Client: A histidine sits on a strand of my target, beside a phenylalanine and a glycine, facing the first helix of a 74-residue minibinder. The target is the YubB ferredoxin-like domain-containing protein from Gammaproteobacteria.

Target sequence: MDQESIVYGCIKDISPSALESERIRVNREAMLSLPHADEWPFLSQEMFSIPGVSAPFFNYQTEVMHFGASYKAVEYEWDQWIAQFESLLSKMYWVSATVHLETELSGTHTFTWEANGSFHKPGSGNMRVRCEWSHEGSLGI

Starting binder: DRKLRFFRGMAIAIADNYIEENIAYVDEDDVDEIIEYALDVLASRNRSFTDEDRRAITDDLRRAARRLLRRYKR

Consultant: That is the target's His66. The binder's first helix lies across it and the target's Tyr8 and Met47, while the second and third helices each contribute an arginine. All structures and binding effects here are computed from modelled interfaces, and none is measured.

Client: In the binder's first and third helices, should arginine 8 to leucine, methionine 10 to arginine and arginine 67 to histidine be considered a gain-of-binding variant?

Consultant: No, it is predicted to lose much binding, and no reliable pose emerges. Originally, Arg8 and Arg67 form salt bridges with the target's Glu4 and Glu102, and Met10 rests against its Met47, Phe48 and Phe67. Putting a charge on that hydrophobic patch may be costly, but any of the substitutions could contribute.

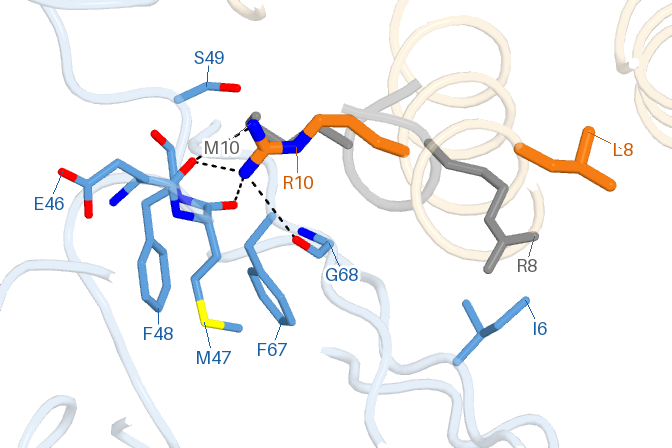
Methionine 10 to arginine and arginine 8 to leucine near the target's Ile6, Met47 and Phe67, with old side chains gray, new ones orange and target residues blue. In every panel, a dashed line is a polar contact in that particular model; the description keeps to bonds found in a majority of the models.

Client: If we introduce glycine 9 to serine, should we expect improvement?

Consultant: No, expect a steep decline, with no dependable placement. The binder's Gly9, in the first helix, grazes the target's Tyr8, Phe67, Gly68 and Ala69. I infer that the helix lies too close there to admit even a small side chain.

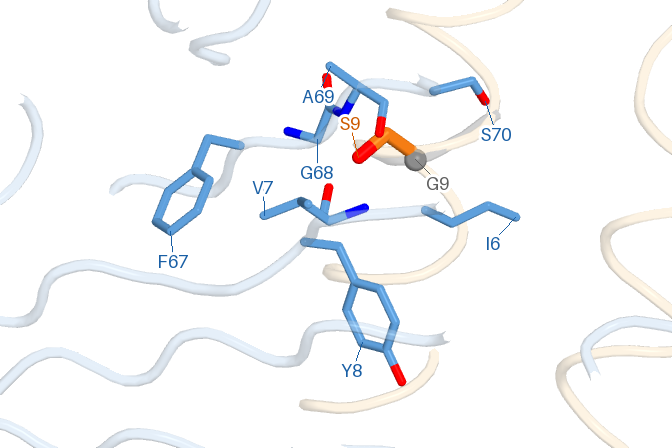
Glycine 9 to serine, laid onto the earlier pose, near the target's Tyr8, Phe67 and Gly68.

Client: Do arginine 5 to valine, isoleucine 12 to methionine and alanine 13 to phenylalanine hurt binding?

Consultant: Yes, predicted binding suffers badly and the pose becomes uncertain. In the starting binder, Arg5 makes a backbone hydrogen bond with the target's Ser70, Ile12 touches its Tyr8, and Ala13 nestles against its Tyr8, Gly9 and His66. A ring may not fit in alanine's place, though this variant cannot isolate that.

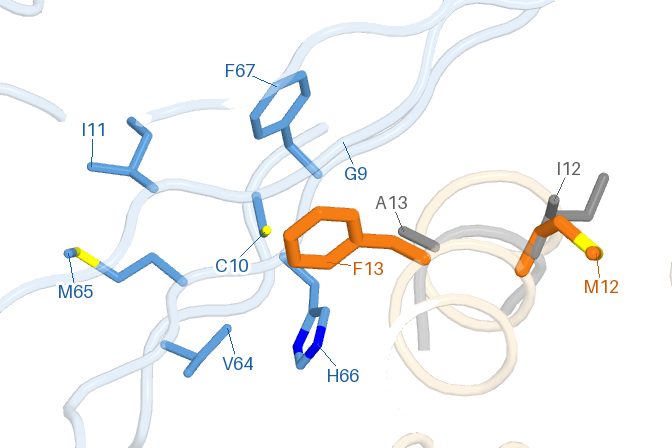
Alanine 13 to phenylalanine and isoleucine 12 to methionine, laid onto the earlier pose, near the target's Gly9 and His66.

Client: What is the impact of alanine 13 to threonine alone?

Consultant: Predicted binding strength drops sharply, again without a trustworthy pose. Threonine adds only a methyl and a hydroxyl, so the space against the target's Gly9 and His66 seems closely fitted to alanine.

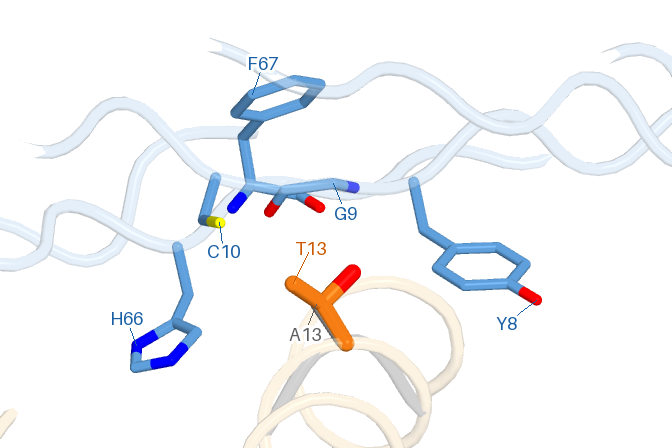
Alanine 13 to threonine, laid onto the earlier pose, near the target's Tyr8, Gly9 and His66.

Client: Do arginine 2 to alanine, glutamate 20 to alanine and arginine 71 to tyrosine gain binding?

Consultant: No, the predicted loss is large, and the binder adopts a different pose. The original side chains only brush the target, including its Asp38, Lys12 and Glu102 respectively. Now Ala2 meets the target's Val129 and Arg130, while Ala20 and Tyr71 find no lasting partner. Those opposite charges may have helped orient the binder.

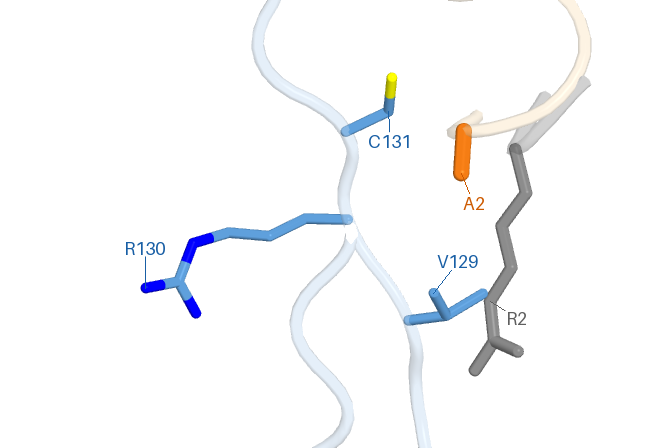
Arginine 2 to alanine, with the old binder laid onto the new pose, near the target's Val129 and Arg130.

Client: Should we expect methionine 10 to isoleucine to improve the binder?

Consultant: Yes, improvement is expected, and this becomes the current lead. Ile10 keeps the target's Met47 and Phe67 but lets go of Phe48. In the second helix, the binder's Ser44 and Arg45 gain backbone hydrogen bonds to the target's Asn59 and Tyr60, while Arg45 loses its bond to His66. A shorter hydrophobic side chain may let the binder settle more snugly.

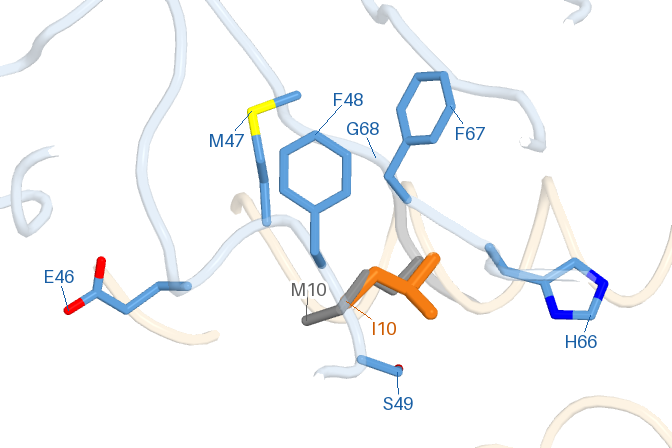
Methionine 10 to isoleucine near the target's Met47, Phe48 and Phe67.

Client: Does asparagine 17 to histidine hurt?

Consultant: No, predicted binding is essentially unchanged, so the current lead stays. Asn17, in the first helix, skims the target's Lys12, Val64 and His66, whereas the histidine ring leans on Val64. The binder's Glu21 gains a salt bridge to Lys12 and its Arg45 regains His66, but its Asn46 loses a hydrogen bond to the target's Ser49. These changes may offset one another.

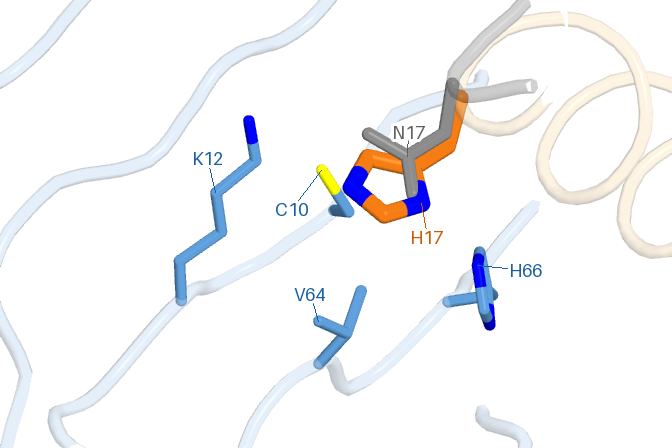
Asparagine 17 to histidine near the target's Lys12, Val64 and His66.

Client: What do arginine 2 to tyrosine, phenylalanine 6 to methionine and aspartate 16 to tryptophan do to binding strength?

Consultant: It decreases greatly in the prediction. Tyr2 reaches the target's Ala37, while Met6 loses phenylalanine's contact there, keeping Glu46, Met47 and Ala69. Trp16 retains aspartate's contacts with the target's Tyr8 and His100 and spreads onto Gly9, Cys10 and Thr98. However, the second helix loses its backbone hydrogen bonds to the target, so the added bulk may displace the binder.

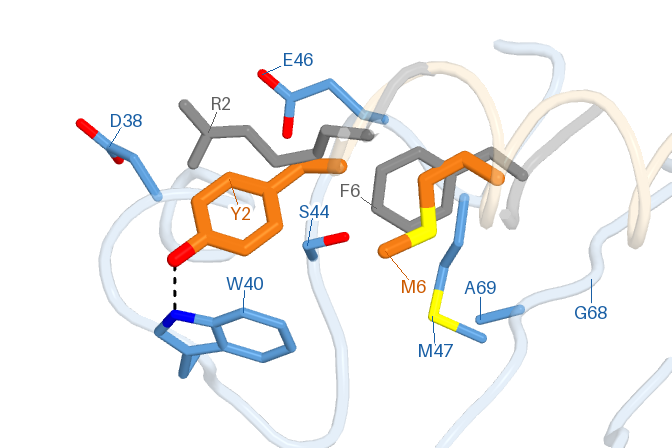
Phenylalanine 6 to methionine and arginine 2 to tyrosine near the target's Asp38, Glu46 and Met47.

Client: Is phenylalanine 6 to serine, with arginine 45 to tyrosine and arginine 47 to histidine, a gain-of-binding variant?

Consultant: No, it loses heavily in the model. Of the target residues Phe6 covers, serine keeps only Glu46. Tyr45 trades arginine's bonds to the target's Ser54 and Tyr60 for contact with Ser49, and His47, in a binder loop, loses a backbone bond to Ser54. Both hydrophobic and polar contacts go, so the cause could be either.

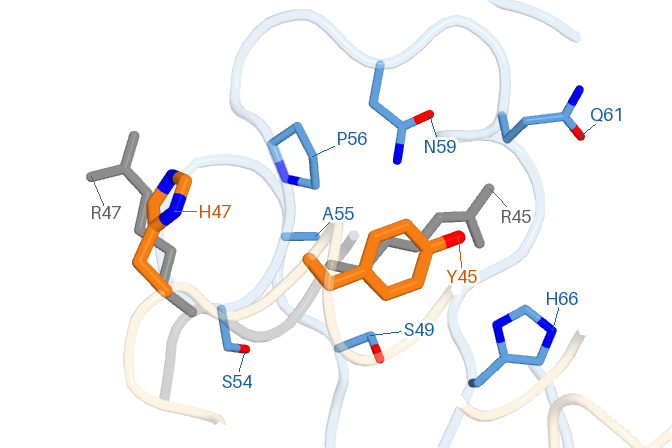
Arginine 45 to tyrosine and arginine 47 to histidine near the target's Ser49, Ser54 and Asn59.

Client: If we combine asparagine 17 to histidine, isoleucine 35 to valine and leucine 68 to isoleucine, should we expect improvement?

Consultant: Yes, predicted binding improves, and all three carry forward into the current lead. His17 now lies against the target's Cys10 and Val64. Ile68, in the third helix, presses on the target's Tyr8, which leucine hardly reaches. Position 35, in the second helix, has no steady target contact either way. Since His17 alone is neutral, the other substitutions presumably matter, separately or in combination with it.

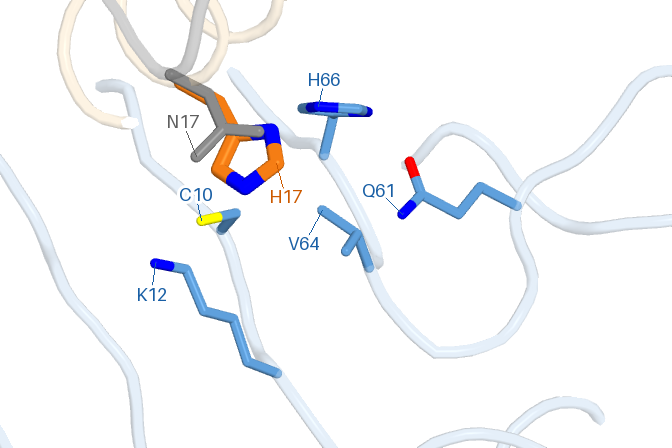
Asparagine 17 to histidine near the target's Cys10, Val64 and His66.

Client: Does isoleucine 12 to valine hurt?

Consultant: Yes, it hurts predicted binding. The binder's Ile12 spans the target's Ile6 and Tyr8, while valine, a carbon shorter, reaches only Tyr8. The binder's Arg45 also loses contacts at the target's Asn59 and Tyr60. This hydrophobic surface apparently rewards the longer reach.

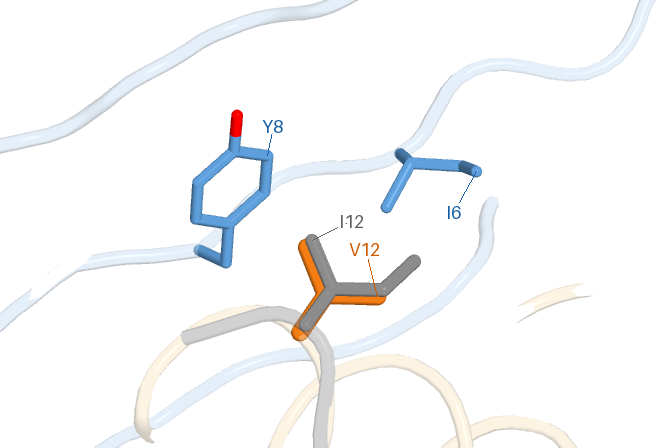
Isoleucine 12 to valine near the target's Ile6 and Tyr8.

Client: What is the impact of alanine 13 to valine, aspartate 16 to glutamate and glutamate 20 to aspartate?

Consultant: Computed binding strength plunges, leaving no credible pose. In the current lead, Asp16 hydrogen-bonds to the target's His100 and Glu20 pairs with its Lys12. The swaps preserve charge but alter reach. Valine is also shaped like threonine, so crowding at position 13 is plausible, though not isolated.

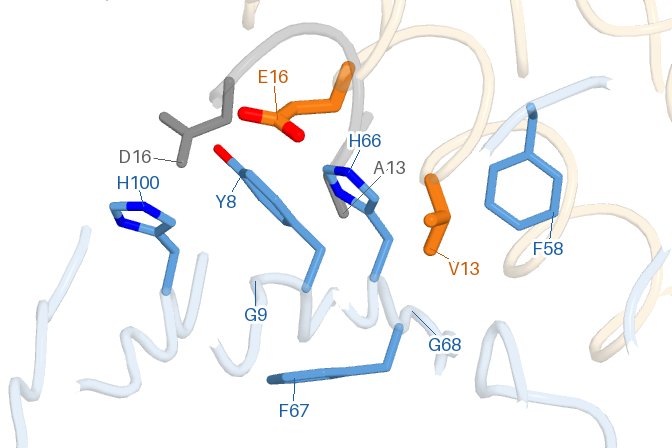
Alanine 13 to valine and aspartate 16 to glutamate near the target's Tyr8, His66 and His100.

Client: Do isoleucine 10 to arginine, alanine 13 to glycine and leucine 39 to phenylalanine gain binding?

Consultant: No, a large loss is predicted. Arg10 still touches the target's Met47 and Phe67 and adds hydrogen bonds to Ser49 and the Glu46 backbone, but these may not repay burying a charge. Gly13 gives up alanine's fit against the target's Gly9 and His66 and could loosen the helix. Position 39, in the second helix, stays off the interface.

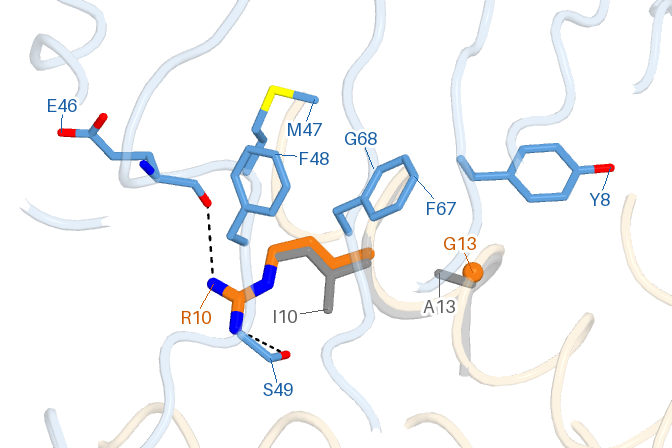
Isoleucine 10 to arginine and alanine 13 to glycine near the target's Glu46, Met47 and Phe67.

Client: Would arginine 8 to phenylalanine improve things?

Consultant: No, expect no meaningful change, and it is not kept. In the current lead, Arg8 only brushes the target's Glu4 and Ser70, while the ring rests on its Ile6. Neither arrangement seems to offer an advantage.

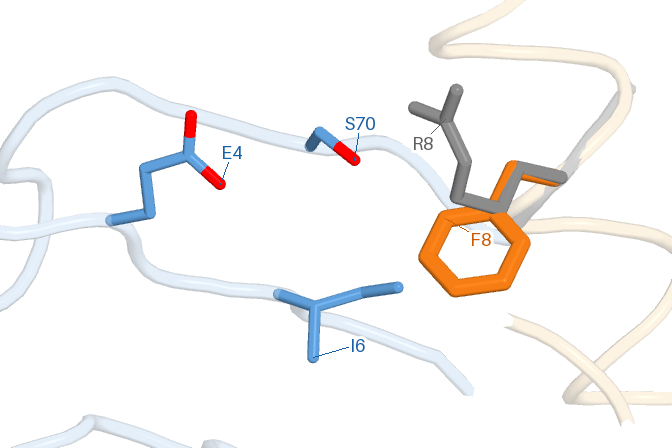
Arginine 8 to phenylalanine near the target's Glu4, Ile6 and Ser70.

Client: Do phenylalanine 6 to aspartate, alanine 13 to asparagine and aspartate 16 to serine hurt?

Consultant: Yes, severely in the prediction, and the binder cannot be placed reliably. Aspartate would replace a ring's packing with a negative charge beside the target's Glu46. Asn13 may crowd the target's His66, and Ser16 may fall short of its His100. Their effects cannot be separated.

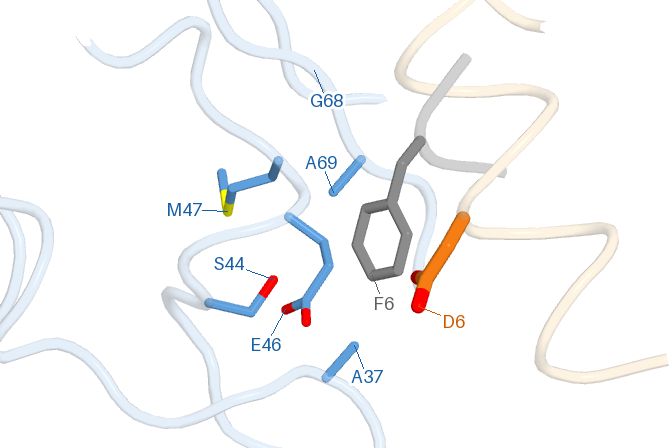
Phenylalanine 6 to aspartate near the target's Ala37, Glu46 and Met47.

Client: How do arginine 8 to glutamate, isoleucine 14 to valine and glutamate 20 to aspartate affect binding strength?

Consultant: It is predicted to fall steeply, with no convincing pose. Glu8 could repel the target's Glu4, while the shorter side chains might weaken Ile14's packing on the target's His66 and Glu20's salt bridge to its Lys12. All of these remain inferences.

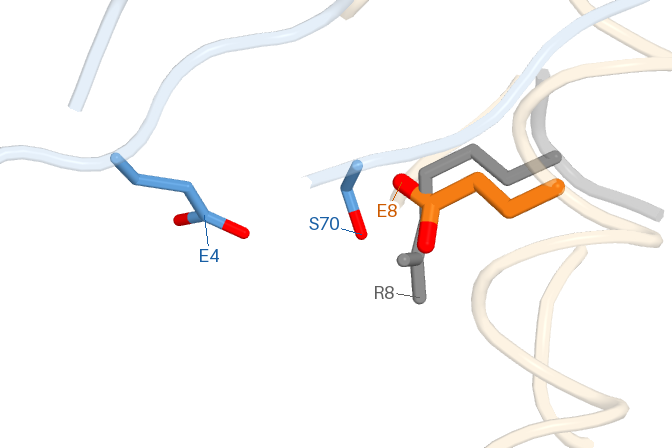
Arginine 8 to glutamate near the target's Glu4 and Ser70.

Client: Is arginine 2 to phenylalanine a gain-of-binding variant?

Consultant: No, it loses predicted binding. Arg2 lightly touches the target's Ala37 and Asp38, and phenylalanine sits more firmly on Ala37. The contacts do not explain the decline, though a positive charge near Asp38 may be useful.

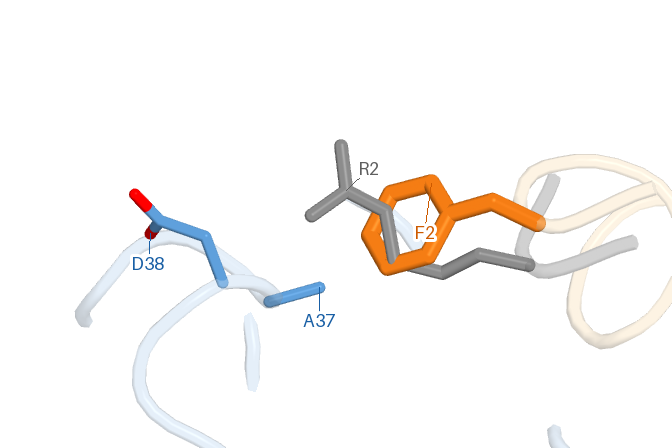
Arginine 2 to phenylalanine near the target's Ala37 and Asp38.

Client: Should we expect improvement from arginine 5 to leucine, arginine 8 to histidine and serine 44 to lysine?

Consultant: No, expect a large decline. Leu5 keeps the backbone-to-backbone bond with the target's Ser70 but lacks arginine's additional hydrogen bond there. His8 makes only glancing contact, and Lys44 loses serine's backbone bond to the target's Asn59. The missing bonds may matter, but no single substitution can be blamed.

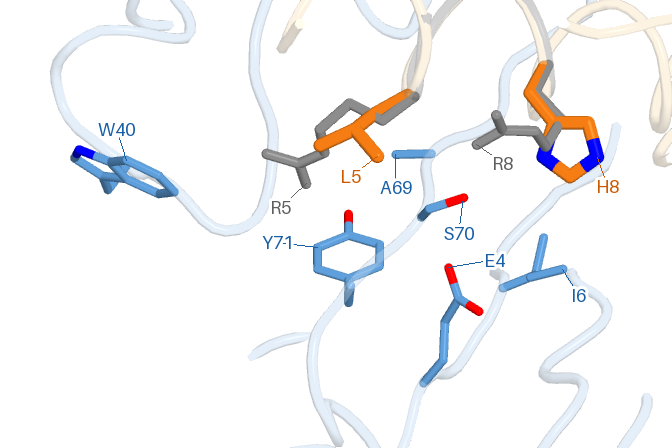
Arginine 5 to leucine and arginine 8 to histidine near the target's Glu4, Ile6 and Ser70.

Client: Does serine 44 to leucine hurt?

Consultant: No, predicted binding is essentially unchanged, and the current lead stands. Leucine preserves the backbone hydrogen bond to the target's Asn59 and adds packing against it. That bond evidently does not require serine's hydroxyl.

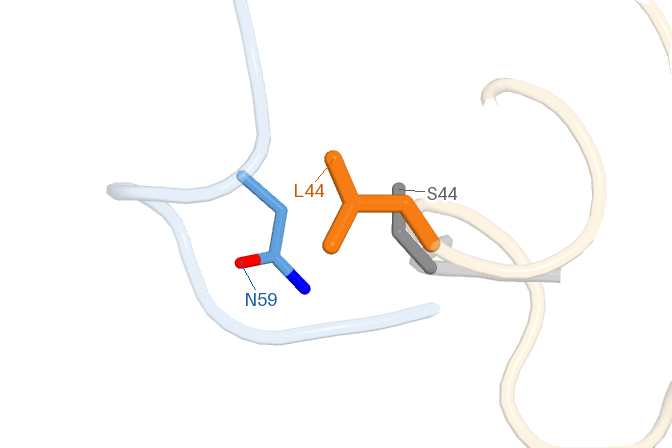
Serine 44 to leucine near the target's Asn59.

Client: Which design is best overall?

Consultant: The one carrying methionine 10 to isoleucine, asparagine 17 to histidine, isoleucine 35 to valine and leucine 68 to isoleucine. It is predicted to bind far better than the start, with a confidently modelled interface.

Final sequence: DRKLRFFRGIAIAIADHYIEENIAYVDEDDVDEIVEYALDVLASRNRSFTDEDRRAITDDLRRAARRILRRYKR

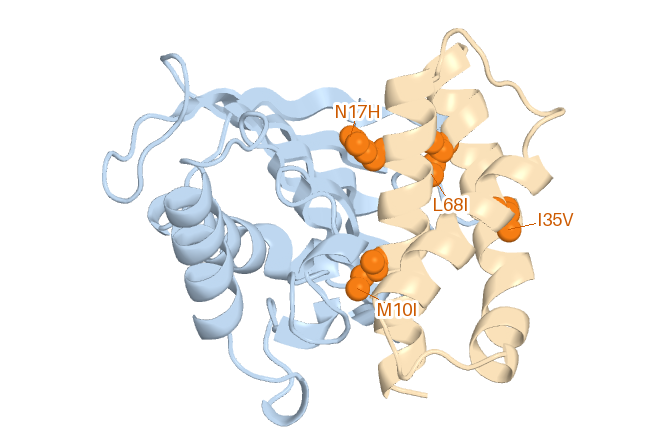
The whole final complex, with the target pale blue, the binder pale orange and side chains that differ from the start as orange spheres.

Client: What does this target want from a binder?

Consultant: The predictions favor a close-fitting first helix, with glycine at 9 and alanine at 13 against the target's strands. Around them they favor hydrophobic side chains: Phe6 and Ile10 on the target's Met47, Ile12 across its Ile6 and Tyr8, and Ile14 on its His66. His17 and Ile68 extend that packing, though their benefit appears only in a combined variant.

The favored design also has polar partners, none tested alone. The binder's Arg5 bonds to the target's Ser70, Asp16 to His100, Glu20 to Lys12, Arg45 to Asn59, Tyr60 and His66, and Arg67 and Arg71 to Glu102. Binder positions 8 and 44 tolerate phenylalanine and leucine respectively.

The predictions argue against enlarging positions 9 or 13, shortening Ile12 or replacing Arg2 with a ring. Less directly, they discourage a charge at 6 or 10, and they show that extra contacts alone need not mean stronger predicted binding.